The target is YlxG, an uncharacterized protein of the Bacillus subtilis FlaA locus. Its site combines a largely hydrophobic helical surface with an exposed strand, which pairs with strand 3 of an 83-residue minibinder. All structures and outcomes here are computed, and none is measured.

Target sequence: MTSISSEYKLPEKTNTVSTNNSSLGKDEFLKILMTQVQNQDPLNPIDDKEFISQMATFSSLEQMMNLNTTMTQFVENQDPFTTYVDWMGKEVSWTDGKSATDKTGTVSSVKHFKGNYYLVLDDGTEISPANVMSVGQSSK

Starting binder sequence: SNLAAAVAEIGGRRYFVVQVGEEIEVFRTSLPGAGERALAALRRLSERALREHPSEFSREEVDLVIRHLERLVRREERRLRAQ

Here is the predicted structure of the unmutated complex.
Amino acid sequence: MTSISSEYKLPEKTNTVSTNNSSLGKDEFLKILMTQVQNQDPLNPIDDKEFISQMATFSSLEQMMNLNTTMTQFVENQDPFTTYVDWMGKEVSWTDGKSATDKTGTVSSVKHFKGNYYLVLDDGTEISPANVMSVGQSSK
Amino acid sequence: SNLAAAVAEIGGRRYFVVQVGEEIEVFRTSLPGAGERALAALRRLSERALREHPSEFSREEVDLVIRHLERLVRREERRLRAQ
Repeated sequence: MTSISSEYKLPEKTNTVSTNNSSLGKDEFLKILMTQVQNQDPLNPIDDKEFISQMATFSSLEQMMNLNTTMTQFVENQDPFTTYVDWMGKEVSWTDGKSATDKTGTVSSVKHFKGNYYLVLDDGTEISPANVMSVGQSSK
Repeated sequence: SNLAAAVAEIGGRRYFVVQVGEEIEVFRTSLPGAGERALAALRRLSERALREHPSEFSREEVDLVIRHLERLVRREERRLRAQ
């Protein structure tokens, strides 16, 4: 049904000049990280600030920026990723091509590795979404 | 090499996201046990990475990201209870 791009509040860009540099990339990352801190639980605000201070090492900040970029790309590219994450909590039927009957399981998580997606079922089995025959609703 | 954890919001739903190296795994925060499963996945993937790629991953960085995810999980569980 709904496109997620029209319901998200896009980050307001202040007409920032496109720059070529890790210094501005670090500053953008710190802004994103500080925005996450501002959404903190009012009862425990100090714990997040202490953790963010510890994460101020350059390596940890860059790695969080890389993850944010990857997630943004999944959403922006209309990647099948959004379909697969919607299946979490639902029962799927699937075949390995060898059994006479379909197998079933509940999707627990979605994995991405080197351009491929996998559904991880509650019992730990990993399957290709291409092998899914049907997707049902969770009984819960 | 990447080692990270976050909460993402996609289509009005929130997800724990963990990354170790090129592997990313995503868990919906509202499903029972999601935080425990996300933490278990991060620990499992990180221990494998420390063992198989010790020049690329450090125990200190792994522990920091695990603590980060623990804090995210507690925050999300409190948020869900308040609803």

Each round makes substitutions in the incumbent, the best binder so far, and they carry forward only if the variant is predicted to improve on it.

## Round 1

The substitution p.Arg75Glu reverses a charge in binder helix 2, at a position without stable target contact. Predicted binding afterward is about the same. Glu75 forms a salt bridge with target Lys9 and the binder shifts, for no net benefit.

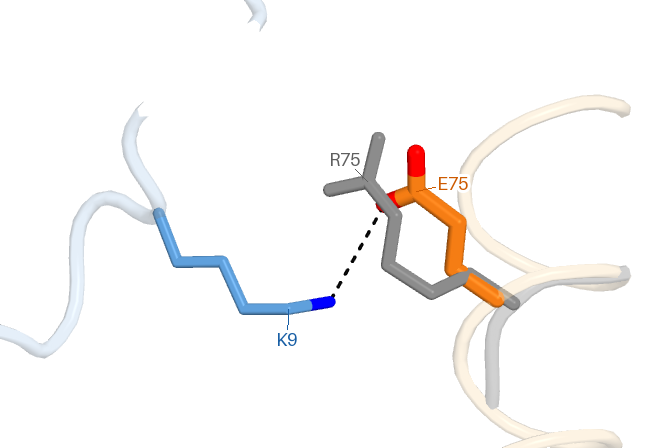
The p.Arg75Glu site near target Lys9, with the old binder overlaid on the new pose, the old side chain gray, the new orange and the target residue blue. Throughout, dashed lines are the polar contacts of just the one model drawn; the discussion ignores those that don't recur across predictions.

## Round 2

Binder loop residue Glu22, which lies against target Phe113 and Lys114, is shortened by p.Glu22Asp. Our model estimates that this leaves binding essentially unchanged. Asp22 loses the Lys114 contact but keeps Phe113 and its own charge, which may suffice.

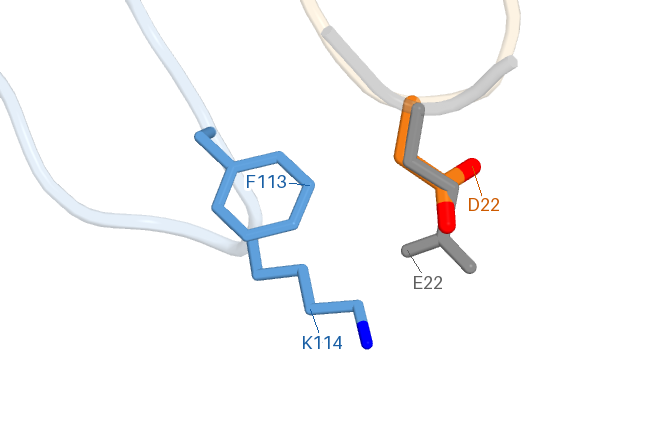
The p.Glu22Asp site with target Phe113 and Lys114.

## Round 3

This round combines p.Tyr15Phe, p.Glu25Tyr and p.Arg78Gln. Tyr15 (strand 2) contacts target Val85 and Met88, Glu25 (strand 3) hydrogen-bonds to target Ser109 and touches Lys111, and Arg78 (helix 2) has no stable partner. In this variant, predicted recognition of the target is far poorer.

Phe15 keeps its contacts, Tyr25 bonds to Lys111 instead of Ser109, and Gln78 meets target Leu43. Binder Arg37 also loses its hydrogen bond to target Ser108. Disruption around these serines may be responsible, although no substitution is isolated.

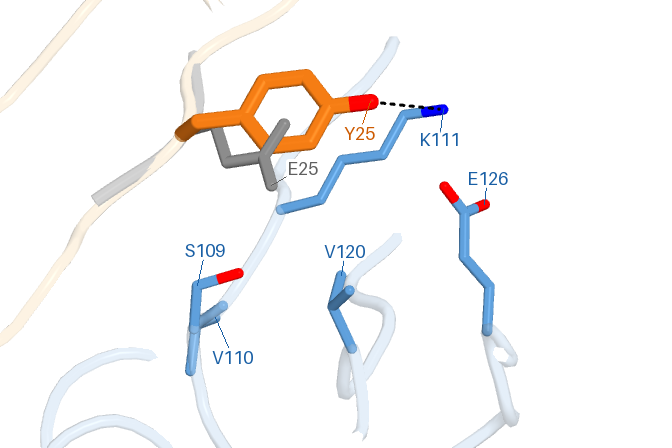
The p.Glu25Tyr site with target Ser109, Val110 and Lys111.

## Round 4

Here p.Ile10Val trims a strand 1 residue touching target Val75 and Phe81, while p.His68Met replaces a helix 2 residue touching target Met64. The binder is expected to show rough parity in affinity with the incumbent. Val10 keeps both partners and Met68 moves to target Phe51 and Met55, perhaps an even exchange of hydrophobic contacts.

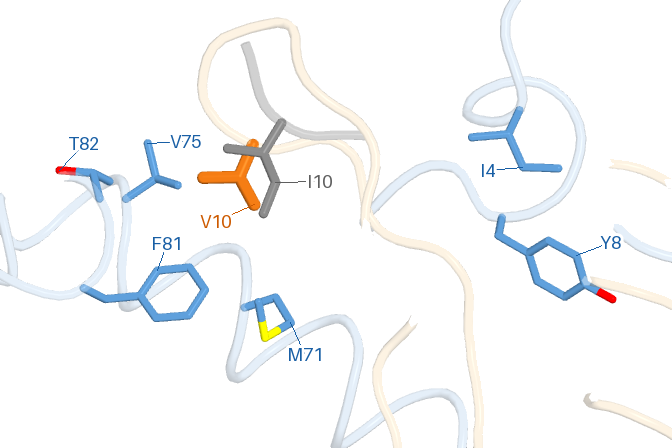
The p.Ile10Val site with target Met71, Val75 and Phe81.

## Round 5

In strand 3, p.Ile24Leu alters a residue that contacts target Leu67 and pairs with the backbone of His112. Taken on its own, it appears neutral for predicted binding. Leu24 keeps both interactions and reaches target Met71, suggesting that either aliphatic shape fits.

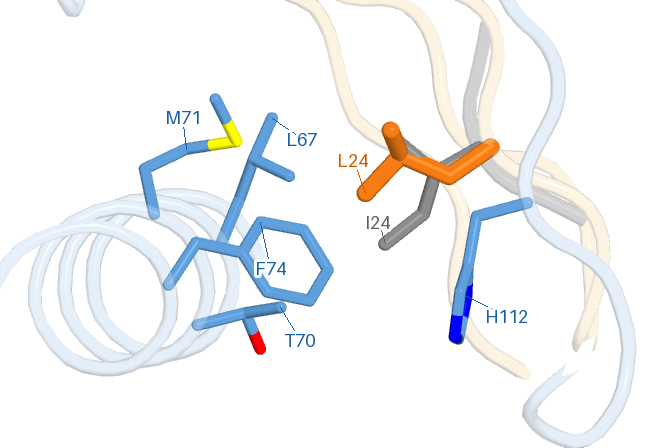
The p.Ile24Leu site with target Leu67, Met71 and His112.

## Round 6

The substitutions are p.Val17Phe, p.Glu22Leu and p.Glu23Tyr. Val17 (strand 2) rests on target Leu67 and Met71, Glu22 touches target Phe113 and Lys114, and Glu23 (strand 3) forms a salt bridge with target Lys111. The computed effect is unfavorable for binding.

Phe17 additionally reaches target Phe81, Leu22 keeps the same neighbors, and Tyr23 touches Lys111 without pairing its charge. The lost salt bridge or crowding by Phe17 could explain the decline, but their effects cannot be separated.

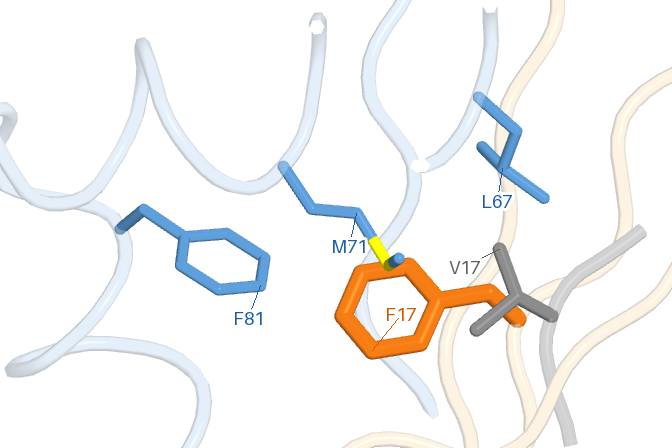
The p.Val17Phe site with target Leu67, Met71 and Phe81.

## Round 7

With p.His68Arg, a long, positive side chain replaces the histidine against target Met64. Predicted binding afterward is slightly weaker. Arg68 keeps Met64 and adds target Phe51, but binder Ala4 loses Met64 and binder Arg37 loses target Ser108, which may explain the small cost.

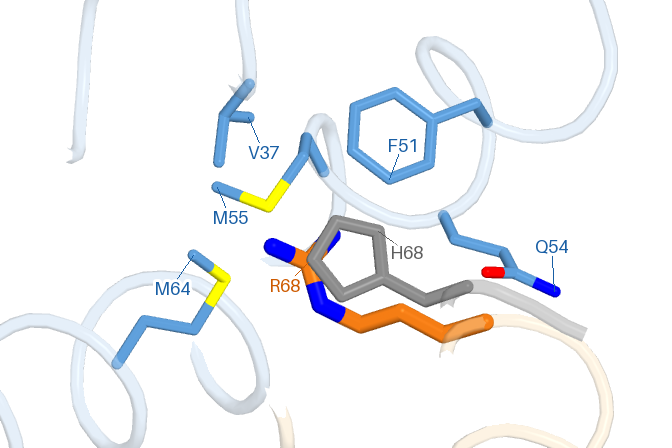
The p.His68Arg site with target Phe51 and Met64.

## Round 8

Here p.Glu25Leu removes the carboxylate beside target Ser109 and Lys111, and p.Arg78His changes a residue without stable contact. Our model estimates that the pair diminishes binding. His78 hydrogen-bonds to target Asp41, while Leu25 retains only Lys111. As in round 3, the bonds to target Ser108 and Ser109 disappear, implicating the loss of Glu25 without isolating it.

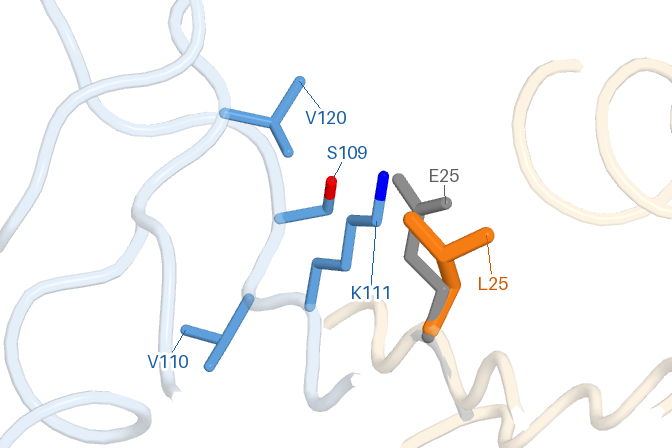
The p.Glu25Leu site with target Ser109, Lys111 and Val120.

## Round 9

Three helix 2 arginines, none steadily touching the target, undergo p.Arg71Tyr, p.Arg75Thr and p.Arg78Lys. Predicted recognition of the target is better, and this variant becomes the incumbent.

Tyr71 rests on target Val37, Lys78 forms a salt bridge with target Asp41, and Thr75 stays unengaged. Binder Arg67 also meets target Phe51. Wider engagement of the helix may help, but the gain belongs to the set.

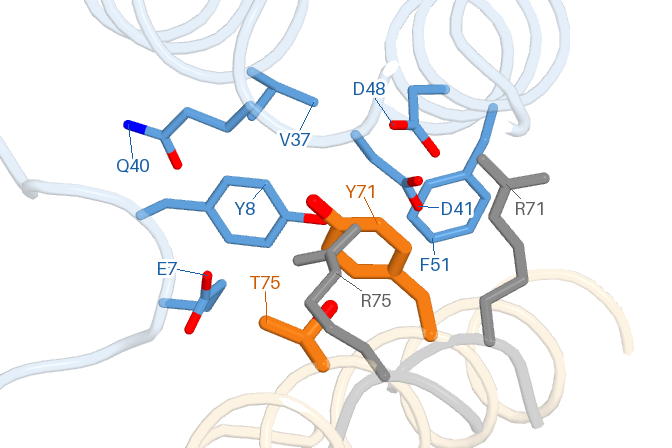
The p.Arg71Tyr and p.Arg75Thr sites with target Val37, Asp41 and Phe51.

## Round 10

The pair p.Asn2Leu and p.Ala5Met changes a loop residue grazing target Gln63 and Asn66 and a strand 1 residue grazing target Met64 and Leu67. Affinity is expected to stay near the incumbent's. Leu2 remains peripheral and Met5 settles against Met64, a gain possibly offset as binder Leu3 and Ala4 lose interactions with Gln63.

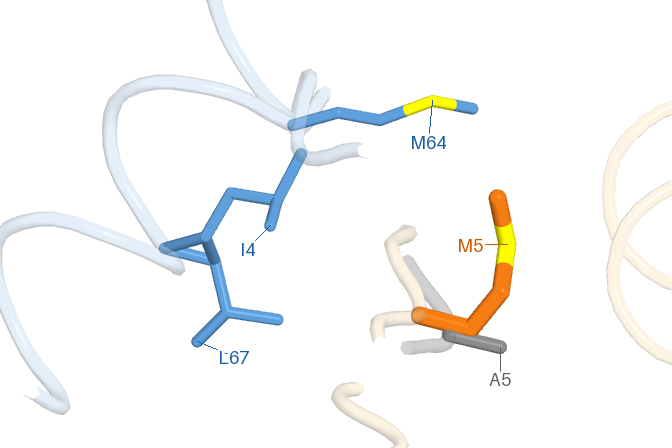
The p.Ala5Met site with target Ile4, Met64 and Leu67.

## Round 11

The substitution p.Glu22Asp recurs on the present incumbent, where Glu22 touches target Phe113 and Lys114. Taken alone, it appears binding-neutral in the model. Asp22 keeps both neighbors, consistent with a conservative change. Binder Arg28 gains a salt bridge with target Asp86 as binder Lys78 loses its own.

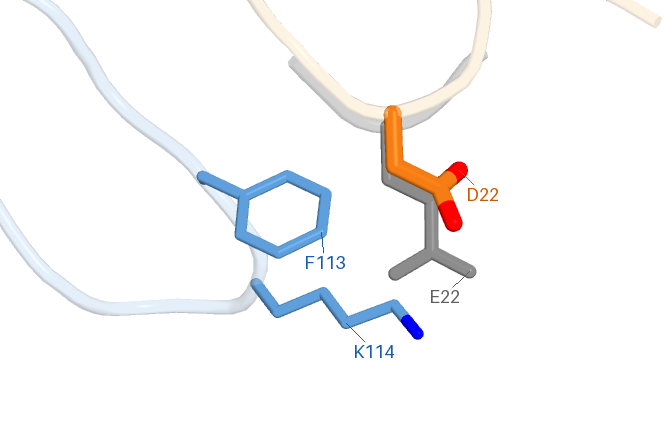
The p.Glu22Asp site beside target Phe113 and Lys114.

## Round 12

Now p.Glu22Asp, beside target Phe113 and Lys114, accompanies p.Val65Ser at a helix 2 position without stable contact. The computed effect is about neutral for binding. Asp22 retains its partners and Ser65 finds none, which probably explains the tolerance.

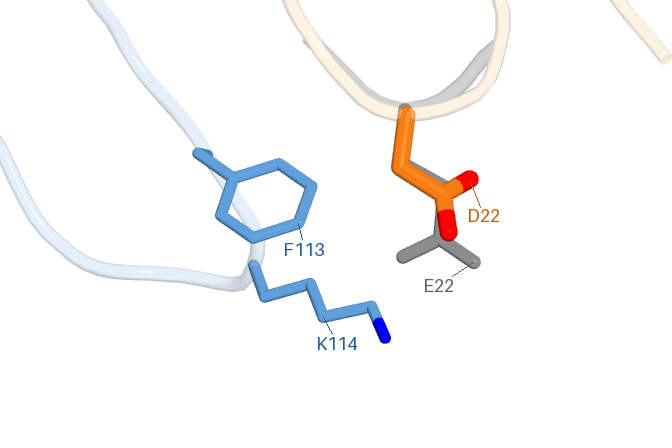
Target Phe113 and Lys114 around the p.Glu22Asp site.

## Round 13

Here p.Ala5Leu enlarges a residue skimming target Met64 and Leu67, while p.Lys78Ala removes the lysine paired with target Asp41. Predicted binding afterward is much the same. Leu5 contacts Met64 and Ala78 has no partner, so either the salt bridge matters little or new packing compensates.

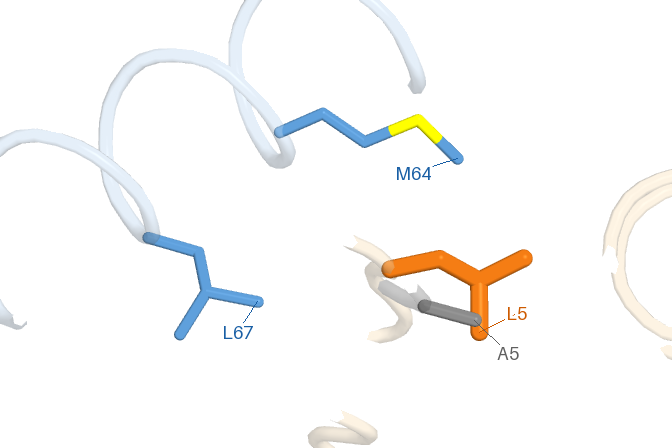
The p.Ala5Leu site with target Met64 and Leu67.

## Round 14

This round pairs p.Ala6Ile with p.Glu22Asp. Ala6 (strand 1) only brushes target Leu67, and Glu22 touches target Phe113 and Lys114. Our model estimates that the pair boosts binding, and both carry forward.

Ile6 lies against target Met64, Leu67 and Asn68, while Asp22 keeps the same neighbors. Because p.Glu22Asp alone is neutral on this background, Ile6 is the likely contributor, presumably by covering hydrophobic surface beyond alanine's reach.

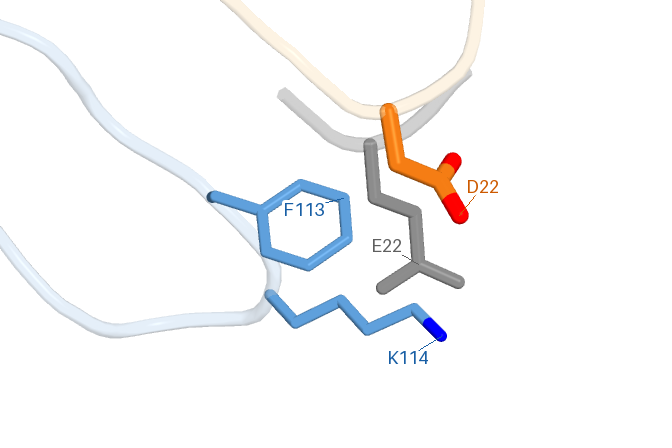
The p.Glu22Asp site with target Phe113 and Lys114.

## Round 15

The substitutions are p.Glu9Asn and p.Gln19Met. Glu9 (strand 1) pairs with the backbone of target Ser3, and Gln19 (strand 2) touches target Leu67. In this variant, predicted recognition is intact but no better. Asn9 moves to target Met1 and Thr2, and Met19 keeps Leu67. Exchanging contacts along a probably flexible terminus may count for little.

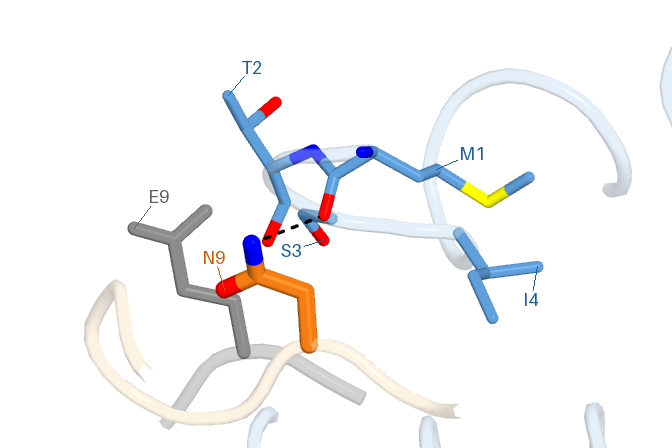
The p.Glu9Asn site with target Met1, Thr2 and Ser3.

## Round 16

Here p.Leu31Phe alters a loop residue touching target Met88, Gly89 and Lys140, and p.Arg67Tyr a helix 2 residue currently without stable contact. The binder is expected to roughly match the incumbent's affinity. The pose moves, Phe31 keeps Met88 and Gly89, and Tyr67 stays unengaged, so the rings seem to add little.

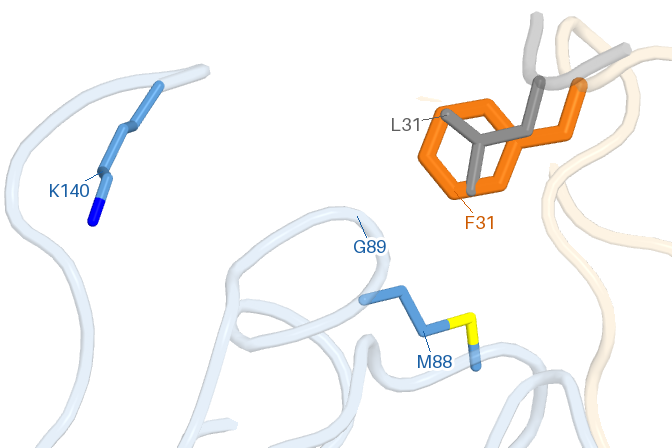
The p.Leu31Phe site with target Met88, Gly89 and Lys140.

## Round 17

In strand 3, p.Arg28Phe replaces an arginine that rests on target Met88 and hydrogen-bonds to the target backbone at Val85, Asp86 and Met88. On its own, it appears neutral for predicted binding. Phe28 keeps only the Met88 packing. New hydrogen bonds from binder Ser1, Val7 and Glu9 may compensate.

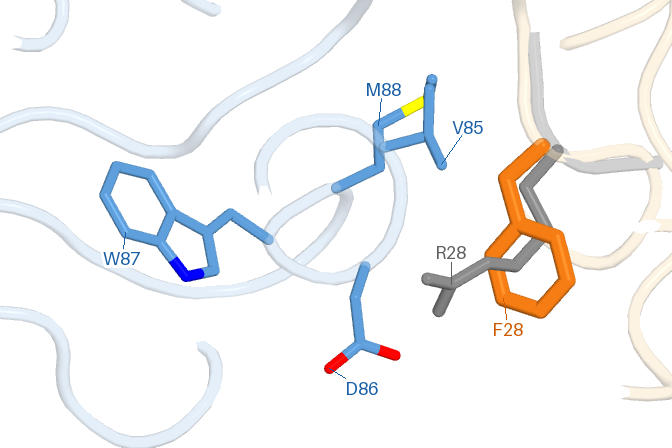
The p.Arg28Phe site with target Val85, Asp86 and Met88.

## Round 18

The substitution p.Val26Ala shrinks a strand 3 residue that contacts target Phe81, Val85 and Met88 and pairs with the backbone of Val110. The computed effect is favorable for binding, and it is retained.

Ala26 keeps only Phe81 and the backbone pairing. However, binder Tyr15 now hydrogen-bonds to the Val85 backbone, and binder Ile24 and Val65 reach target Met71 and Met64, respectively. The smaller side chain may let the binder seat more closely.

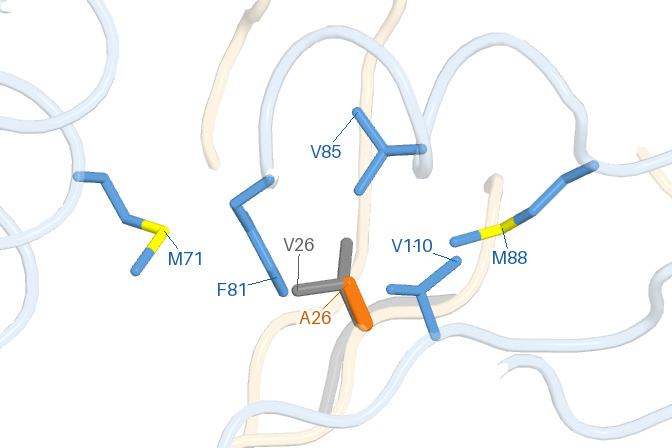
The p.Val26Ala site with target Phe81, Val85, Met88 and Val110.

## Resulting design and target preferences

The best design carries p.Ala6Ile, p.Glu22Asp, p.Val26Ala, p.Arg71Tyr, p.Arg75Thr and p.Arg78Lys. It is predicted to bind far better than the start, with a confidently modelled interface.

Final binder sequence: SNLAAIVAEIGGRRYFVVQVGDEIEAFRTSLPGAGERALAALRRLSERALREHPSEFSREEVDLVIRHLEYLVRTEEKRLRAQ

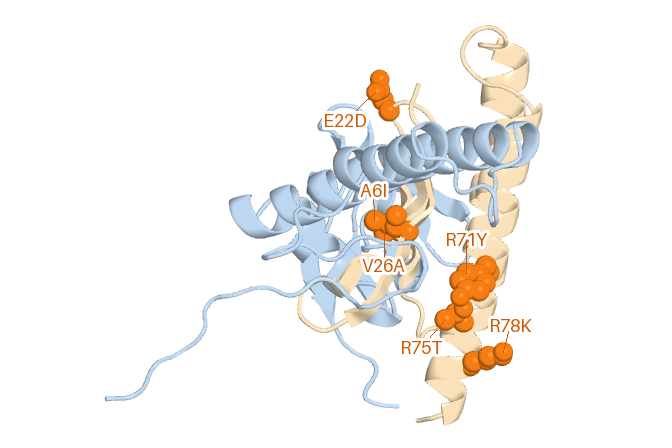
The final complex, with the target pale blue, the binder pale orange and side chains differing from the start as orange spheres.

The predictions favor a binder whose positions 24 and 26 pair with the backbone of target His112 and Val110, with an aliphatic side chain at 24 and a small one at 26. They favor hydrophobic cover for the target helices, from binder Ile6 over Met64 and Leu67, binder Val17 over Leu67 and Met71, and isoleucine or valine at position 10 over Val75.

Along the target strand, they favor keeping binder Glu23, Glu25 and Arg37, which engage target Lys111, Ser109 and Ser108, respectively. Hydrophobic or aromatic replacements for these glutamates appear best avoided, although that evidence comes from combined substitutions, and arginine at binder position 68 is slightly disfavored. Binder position 22 accepts either acidic residue, and 28 and 31 tolerate phenylalanine. The helix 2 substitutions help as a set, but their contacts do not persist in the final model, so the predictions more clearly favor close packing beside an intact strand pairing and its polar contacts.